The target is a bacterial protein containing the N-terminal domain of the type II secretion system protein GspE.

Target sequence: MTIRRILKSQLGELLIEQGLVDQSQLDNALKIQKEKGGLIGEILVELGYAKEEDIAQALTAQYGFPYLPLSNYEINPDIISIVPARVARQYMFVPIDKIGNNLTIVMSNPLNVQAIEDVELLSGCNVQTFVSTSSDIKRVIEKYYKDKD

Starting binder sequence: NKKEELKEIKKKAKNFEKLYEDVIKDKDVENIEGMQELLYALIVKLQEILEEYDGLNEEEKKEFRKLFQKIVRLYQMIQYEFEEIEEKKEKKQ

This is the structural model for those sequences.
């Protein structure tokens, strides 16, 4: 049995099962998501109901995406140039390595299949995804793409 | 005691480079899956050392960051090999 069945609403249910949020907190975050869009995990963090690290760890535990904190990883500038800054910011990810035709990226929301497909088309590569927190990804984007905007 | 643990982790990381080459030559799915699990466990342990242990001097931190980069790269490579093998099985069916 794989744990790779992915539905957008299942992150909220996972967080309740692990005791990270309660149903009232999730309902409030879902209401905001319906009105303004965005990712349920990021909304829960903005509301103060959950920590980014807990959400990243839940995604790792449930779906098997490797967790990678980026503060200790150095990215080759040639890899960074594969993805325009605007795309990295739009989808909240960063490329970290390319081995042959395989591109590894780190995302805050690896369940965003459309973003992964767009990156595959843009790069011409097969994409493999690690997860990290939004804060770490934003920091890395600013570090490596600072001069591009 | 902590330094002994760190030496063992360095030794494991270096052994994985050799082990990777042997595992890939055989294309054995069970060995590839086992190595995926071991490499990920080592990634987690190296992350813990770099994030939580304050006893490393700057030279030691550079060593562990290099090991971390190498192990993450091996993990990427083994994942790609696994996907290639699974693709070929699907086409044969």
């Amino acid at each position: 049995m794989t744990i790779r069945r992915i539905l957008k609403s299942q992150l909220g249910e996972l967080l309740i099962e692990q005791g990270l949020v309660d149903q009232s907190q999730l309902d409030n975050a879902l209401k905001i998501q319906k009105e303004k869009g965005g990712l349920i995990g990021e909304i829960l963090v903005e509301l103060g109901y959950a920590k980014e690290e807990d959400i990243a760890q839940a995604l790792t535990a449930q779906y098997g995406f490797p967790y990678l904190p980026l503060s200790n990883y150095e990215i080759n500038p040639d890899i960074i140039s594969i993805v325009p800054a605007r795309v990295a910011r739009q989808y909240m990810f960063v490329p970290i390595d390319k081995i042959g035709n395989n591109l590894t990226i780190v995302m805050s929301n690896p369940l965003n299949v459309q973003a992964i497909e767009d990156v595959e088309l843009l790069s011409g590569c097969n994409v493999q995804t690690f997860v990290s927190t939004s804060s770490d990804i934003k920091r890395v984007i600013e570090k490596y793409y600072k001069d591009k905007d | 005691n902590k330094k002994e643990e760190l030496k063992e982790i360095k030794k494991k990381a270096k052994n994985f480079e050799k082990l990777y080459e042997d595992v890939i030559k055989d294309k054995d799915v069970e060995n590839i899956e086992g190595m995926q699990e071991l490499l990920y466990a080592l990634i987690v342990k190296l992350q813990e050392i770099l994030e939580e242990y304050d006893g490393l001097n700057e030279e030691e931190k550079k060593e562990f960051r290099k090991l971390f980069q190498k192990i993450v790269r091996l993990y990427q490579m083994i994942q790609y090999e696994f996907e290639e093998i699974e693709e070929k099985k699907e086409k044969k069916q």

Every structure and binding outcome here is a computer prediction, not a laboratory measurement.

Would mutating the binder's Glu51 to Asp and Phe68 to Ala give a firmer predicted hold on the target?

Prediction: No, a looser one. In the starting design, our first template, Glu51 on helix 2 hydrogen-bonds to target Ser71 and Asn72, while Phe68 on helix 3 rests against target Leu68 and Tyr73. The variant cannot be placed reliably. Asp keeps the charge but Ala removes an entire ring, so lost hydrophobic contact is a plausible cause.

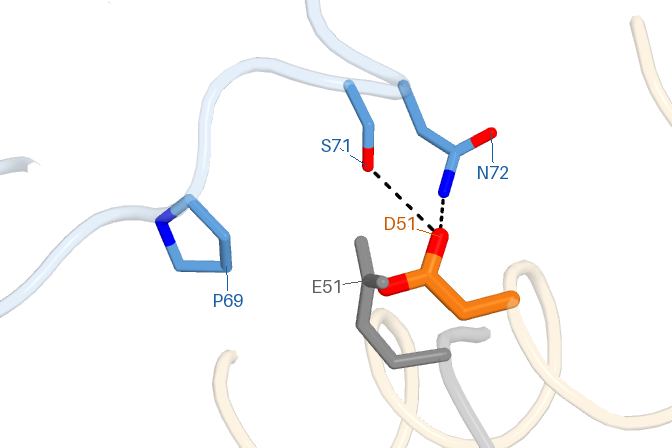
Glu51 to Asp near target Pro69, Ser71 and Asn72, with old side chains in gray, new ones in orange and target residues in blue. Here and below, any dashes link polar atoms that lie close in one sampled model; the text goes by what most predictions agree on, which may be fewer bonds.

Should the binder bind better or worse after Phe68 to Asn and Gln69 to Ile?

Prediction: Worse, apparently. Both template residues touch target Tyr73, and Gln69 also hydrogen-bonds to the backbone of target Glu74. No convincing complex emerges. Asn lacks the ring and Ile's side chain cannot hydrogen-bond, so either could be responsible.

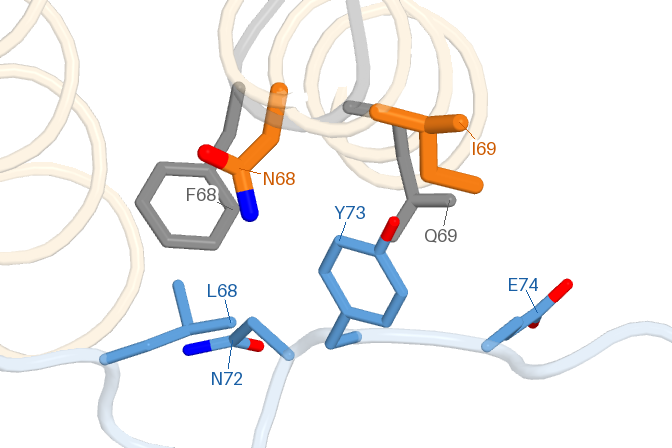
Phe68 to Asn and Gln69 to Ile beside target Leu68, Asn72, Tyr73 and Glu74.

Do Tyr75 to Val and Tyr80 to Val cost any predicted binding?

Prediction: No cost; binding holds, and the template stays. Val75 keeps target Phe130 but lets go of Pro66. Val80 gives up the tyrosine's hydrogen bonds to target Asn102 and Thr104, yet still touches Asn102 and bonds to Gln128 through its own backbone. New helix 2 contacts with target Pro69 and Ser71 may compensate.

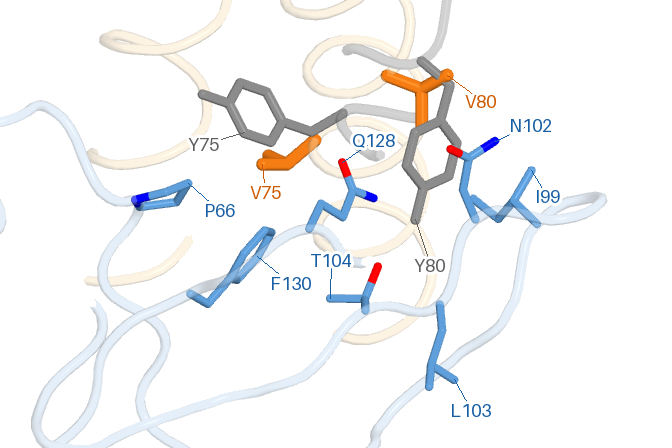
Tyr75 to Val and Tyr80 to Val near target Pro66, Asn102, Thr104, Gln128 and Phe130.

With Gln69 to Phe and Arg73 to Leu, would we expect a firmer grip?

Prediction: No, a far weaker one, with no dependable binding position. The template's Arg73 forms a salt bridge with target Asp97 and lies along Ile99. Leu cannot pair with that charge, and Phe cannot make Gln69's hydrogen bond, so the binder probably loses polar anchors.

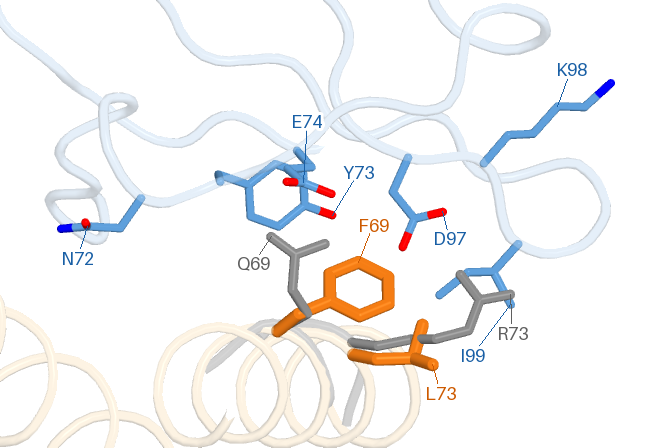
Gln69 to Phe and Arg73 to Leu, overlaid on the template's pose, near target Tyr73, Glu74, Asp97 and Ile99.

Is predicted binding better or worse after Val44 to Met?

Prediction: Better. Val44 on helix 2 has no lasting contact with the target, whereas the longer, flexible Met reaches target Tyr67 and Pro69. Covering those rings with a nonpolar side chain likely explains the gain. Binder Tyr40 also settles against Tyr67, and Gln47 gains a hydrogen bond to target Ser71. This variant becomes the template.

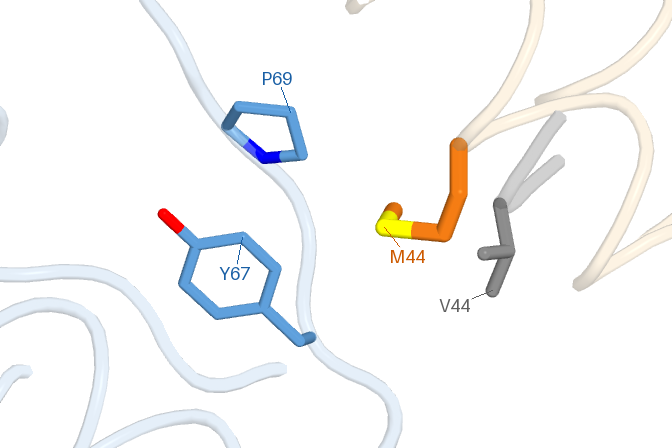
Val44 to Met beside target Tyr67 and Pro69.

Is there a predicted price for Phe68 to His, Gln69 to Lys, Arg73 to Glu and Glu83 to Arg?

Prediction: Yes, a great deal of binding is lost, and the binder's placement becomes uncertain. Glu73 would bring a negative charge toward target Asp97, replacing attraction with repulsion. The mutations at 68 and 69 may also disturb contacts around target Tyr73, while Glu83 only grazes target Gln128 to begin with. None can be blamed alone.

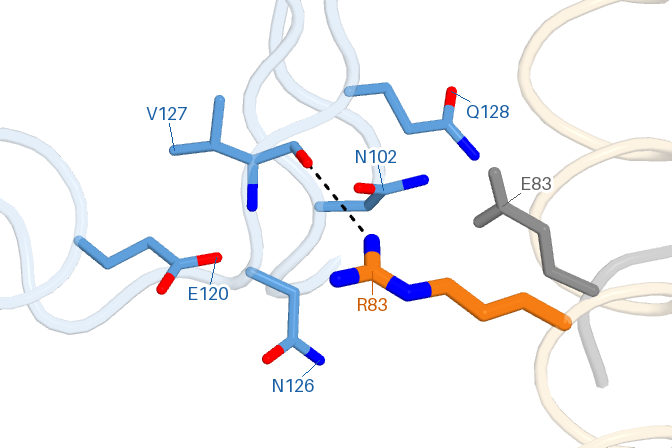
Glu83 to Arg near target Asn102, Glu120 and Gln128.

Would Met44 to Leu, Leu50 to Tyr, Gln69 to Leu and Arg73 to Asp make the modelled hold firmer?

Prediction: No, much less firm, with no trustworthy complex. Again an acid replaces the partner of target Asp97, and Gln69's hydrogen-bonding group disappears. Reshaping Met44 over target Tyr67 and Pro69, or enlarging Leu50 beside target Asn72, could add to the damage.

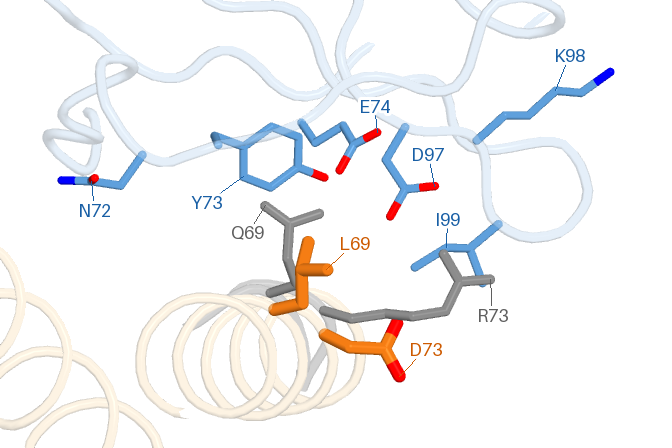
Gln69 to Leu and Arg73 to Asp, overlaid on the template's pose, near target Tyr73, Glu74, Asp97 and Ile99.

Should binding be better or worse after Tyr40 to Ile and Glu51 to Leu?

Prediction: Worse. Tyr40 lies against target Pro66 and Tyr67 and hydrogen-bonds to the Tyr67 backbone, but Ile merely brushes Tyr67. Leu51 touches target Ser71 without Glu's bonds to Ser71 and Asn72, and binder Gln47 loses its Ser71 bond too. This target loop seems to prefer polar partners at one or both positions.

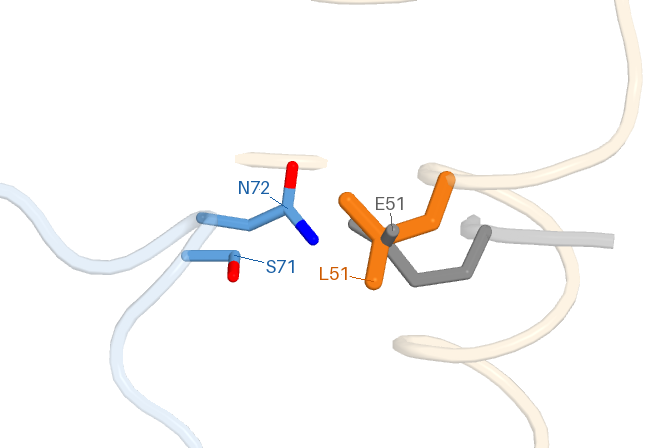
Glu51 to Leu beside target Ser71 and Asn72.

Do Gln47 to Tyr, Glu51 to Ser, Val72 to Met and Arg73 to Val cost any predicted binding?

Prediction: Yes, the loss is large, and no reliable arrangement is found. In the template, Gln47 and Glu51 both hydrogen-bond to target Ser71 and Asn72, and Val72 sits against target Leu68 and Tyr73. Resizing all three while removing the salt bridge to target Asp97 leaves several possible causes.

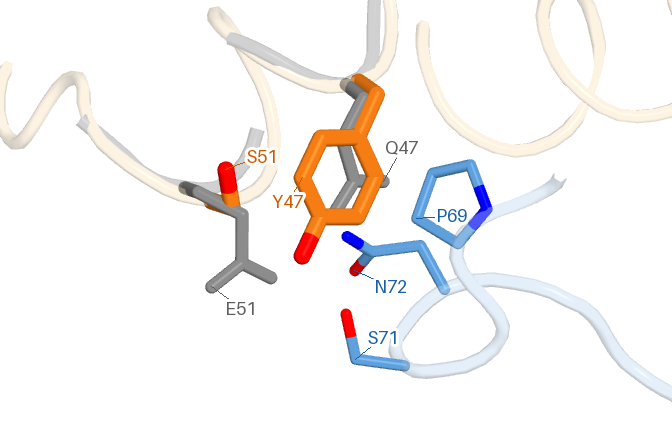
Gln47 to Tyr and Glu51 to Ser, overlaid on the template's pose, near target Pro69, Ser71 and Asn72.

Would we expect a firmer hold with Gln47 to Asn, Glu51 to Asp, Tyr75 to Phe and Gln76 to Ile?

Prediction: Yes, firmer. The shorter Asn47 and Asp51 still hydrogen-bond to target Asn72, and Phe75 keeps target Pro66 and Phe130. Ile76 gives up hydrogen bonds to target Asp97 and Thr104 but stays against both and reaches Phe130. A compact hydrophobe may suit these strands, though no mutation is isolated. All four enter the template, and Asp51's presence points to Ala68 as the first variant's likelier problem.

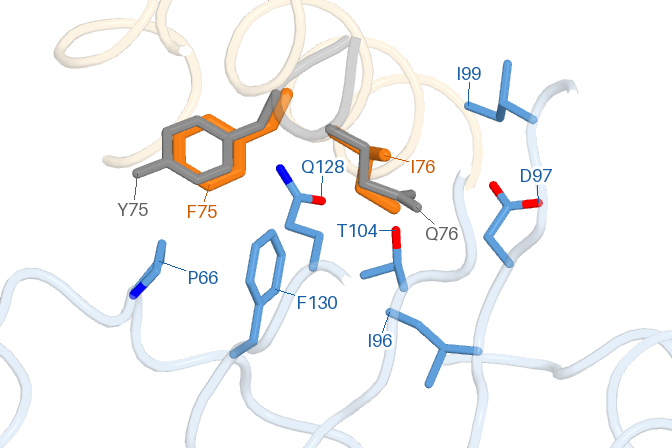
Gln76 to Ile and Tyr75 to Phe near target Pro66, Asp97, Thr104 and Phe130.

Is modelled binding better or worse after Lys25 to Glu, Tyr40 to His, Asn47 to Asp and Phe75 to Tyr?

Prediction: Neither, it should be similar, so the template stays. Position 25 on helix 1 makes no steady contact either way. His40 preserves the hydrogen bond to the target Tyr67 backbone, Asp47 still bonds to target Asn72, and Tyr75 touches the same residues as Phe. These side chains appear able to do the same jobs.

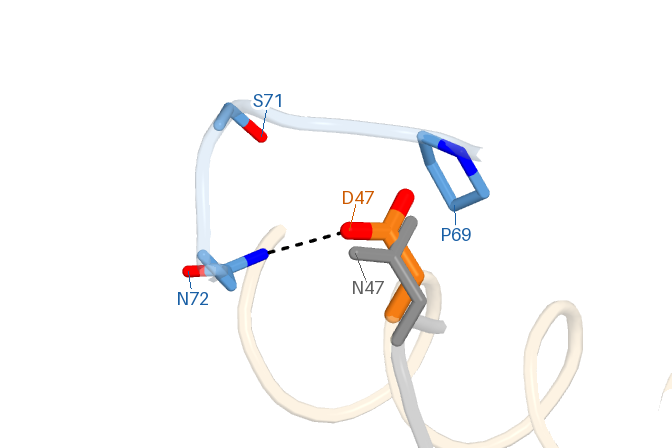
Asn47 to Asp near target Pro69, Ser71 and Asn72.

Do Gln79 to Ser and Glu83 to Gln carry a predicted cost?

Prediction: No cost, but no gain to carry forward. Both positions only skim the target around Gln128, before and after. Elsewhere, binder Tyr80 loses its hydrogen bonds to target Asn102 and Thr104 while Ile76 gains a backbone bond to Gln128, another hint that Tyr80's bonds are dispensable.

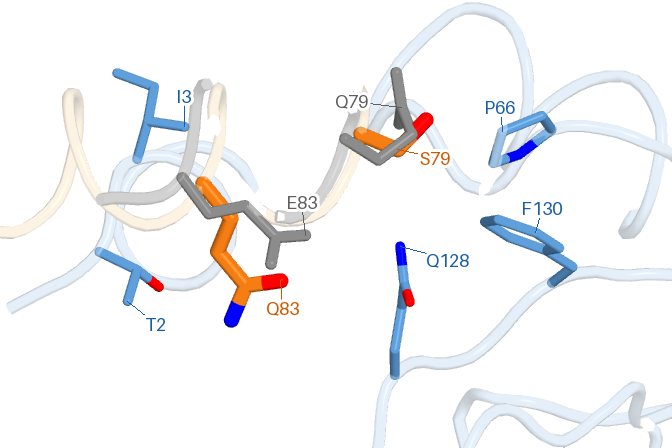
Gln79 to Ser and Glu83 to Gln near target Gln128 and Phe130.

Would Val72 to Asn give a firmer predicted grip?

Prediction: No, a far weaker one. Val72 nestles against target Leu68 and Tyr73, while the binder's new Asn retains only Tyr73. Binder Tyr40 also loses its hydrogen bond to target Tyr67, and a few new contacts elsewhere do not compensate. Burying a polar amide against this hydrophobic patch is probably costly.

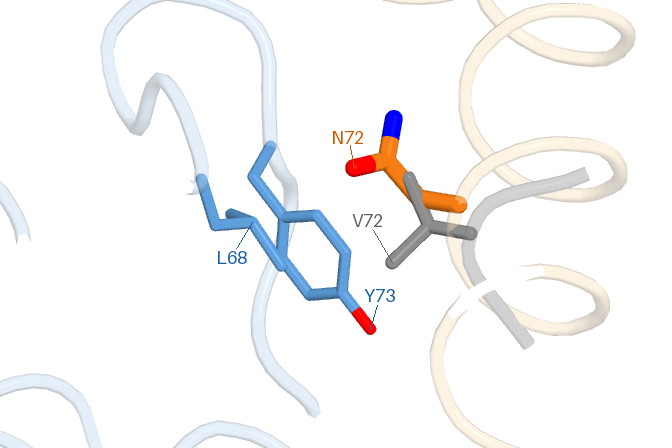
Val72 to Asn beside target Leu68 and Tyr73.

Should binding be better or worse after Asn47 to Gln, Leu50 to Met, Phe75 to Tyr and Ile76 to Tyr?

Prediction: Much worse, apparently, and the contacts do not explain it. Gln47 regains target Ser71, Met50 and Tyr75 keep their predecessors' partners, and Tyr76 adds contact with target Ile99 and a hydrogen bond to Asp97. Since Gln47 and Tyr75 appear in earlier templates, suspicion falls on Met50 or the bulky Tyr76.

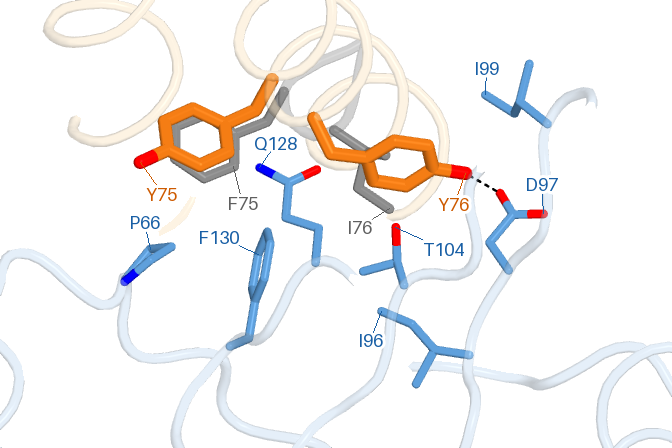
Ile76 to Tyr and Phe75 to Tyr near target Pro66, Asp97, Ile99, Thr104 and Phe130.

Do Tyr80 to Ile and Glu83 to Ala cost any predicted binding?

Prediction: No, the variant gains binding and becomes the template. Ile80 trades the tyrosine's hydrogen bonds to target Asn102 and Thr104 for a fit against Ile99 and Asn102, while Ala83 drops a faint contact with target Gln128. Hydrophobic contact with Ile99 may help, but the two mutations cannot be separated.

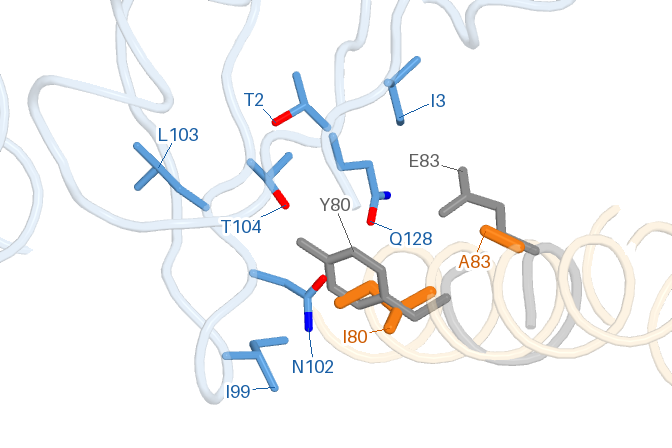
Tyr80 to Ile and Glu83 to Ala near target Ile99, Asn102, Thr104 and Gln128.

That variant is the best overall, with a confidently modelled interface and far better predicted binding than the start. It carries Met44, Asn47, Asp51, Phe75, Ile76, Ile80 and Ala83.

Final binder sequence: NKKEELKEIKKKAKNFEKLYEDVIKDKDVENIEGMQELLYALIMKLNEILDEYDGLNEEEKKEFRKLFQKIVRLFIMIQIEFAEIEEKKEKKQ

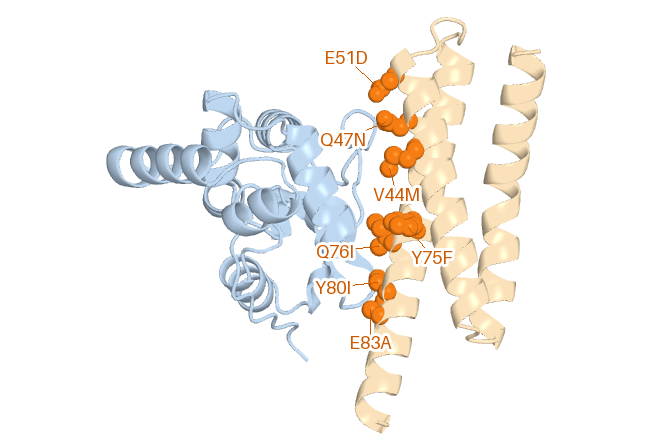
The final complex, with the target in pale blue, the binder in pale orange and side chains that differ from the start as orange spheres.

On binder helix 2, the predictions favor Met44 over target Tyr67 and Pro69, flanked by hydrogen-bonding side chains: Tyr or His at 40 for the target Tyr67 backbone, and an amide or acid at 47 and an acid at 51 for target Asn72.

On helix 3, they favor hydrophobic Phe68 and Val72 around target Leu68 and Tyr73, Gln69 for the target Glu74 backbone, and positive Arg73 opposite target Asp97. Of these, only position 72 is tested alone. Further along, the best design sets Phe75 against target Pro66 and Phe130 and compact Ile76 and Ile80 against the strands around target Ile99, while 79 and 83 look forgiving.

The predictions argue against a polar residue at 72, losing Arg73's positive charge, stripping hydrogen-bonding groups from 40 and 51 together and, more tentatively, a large ring at 76.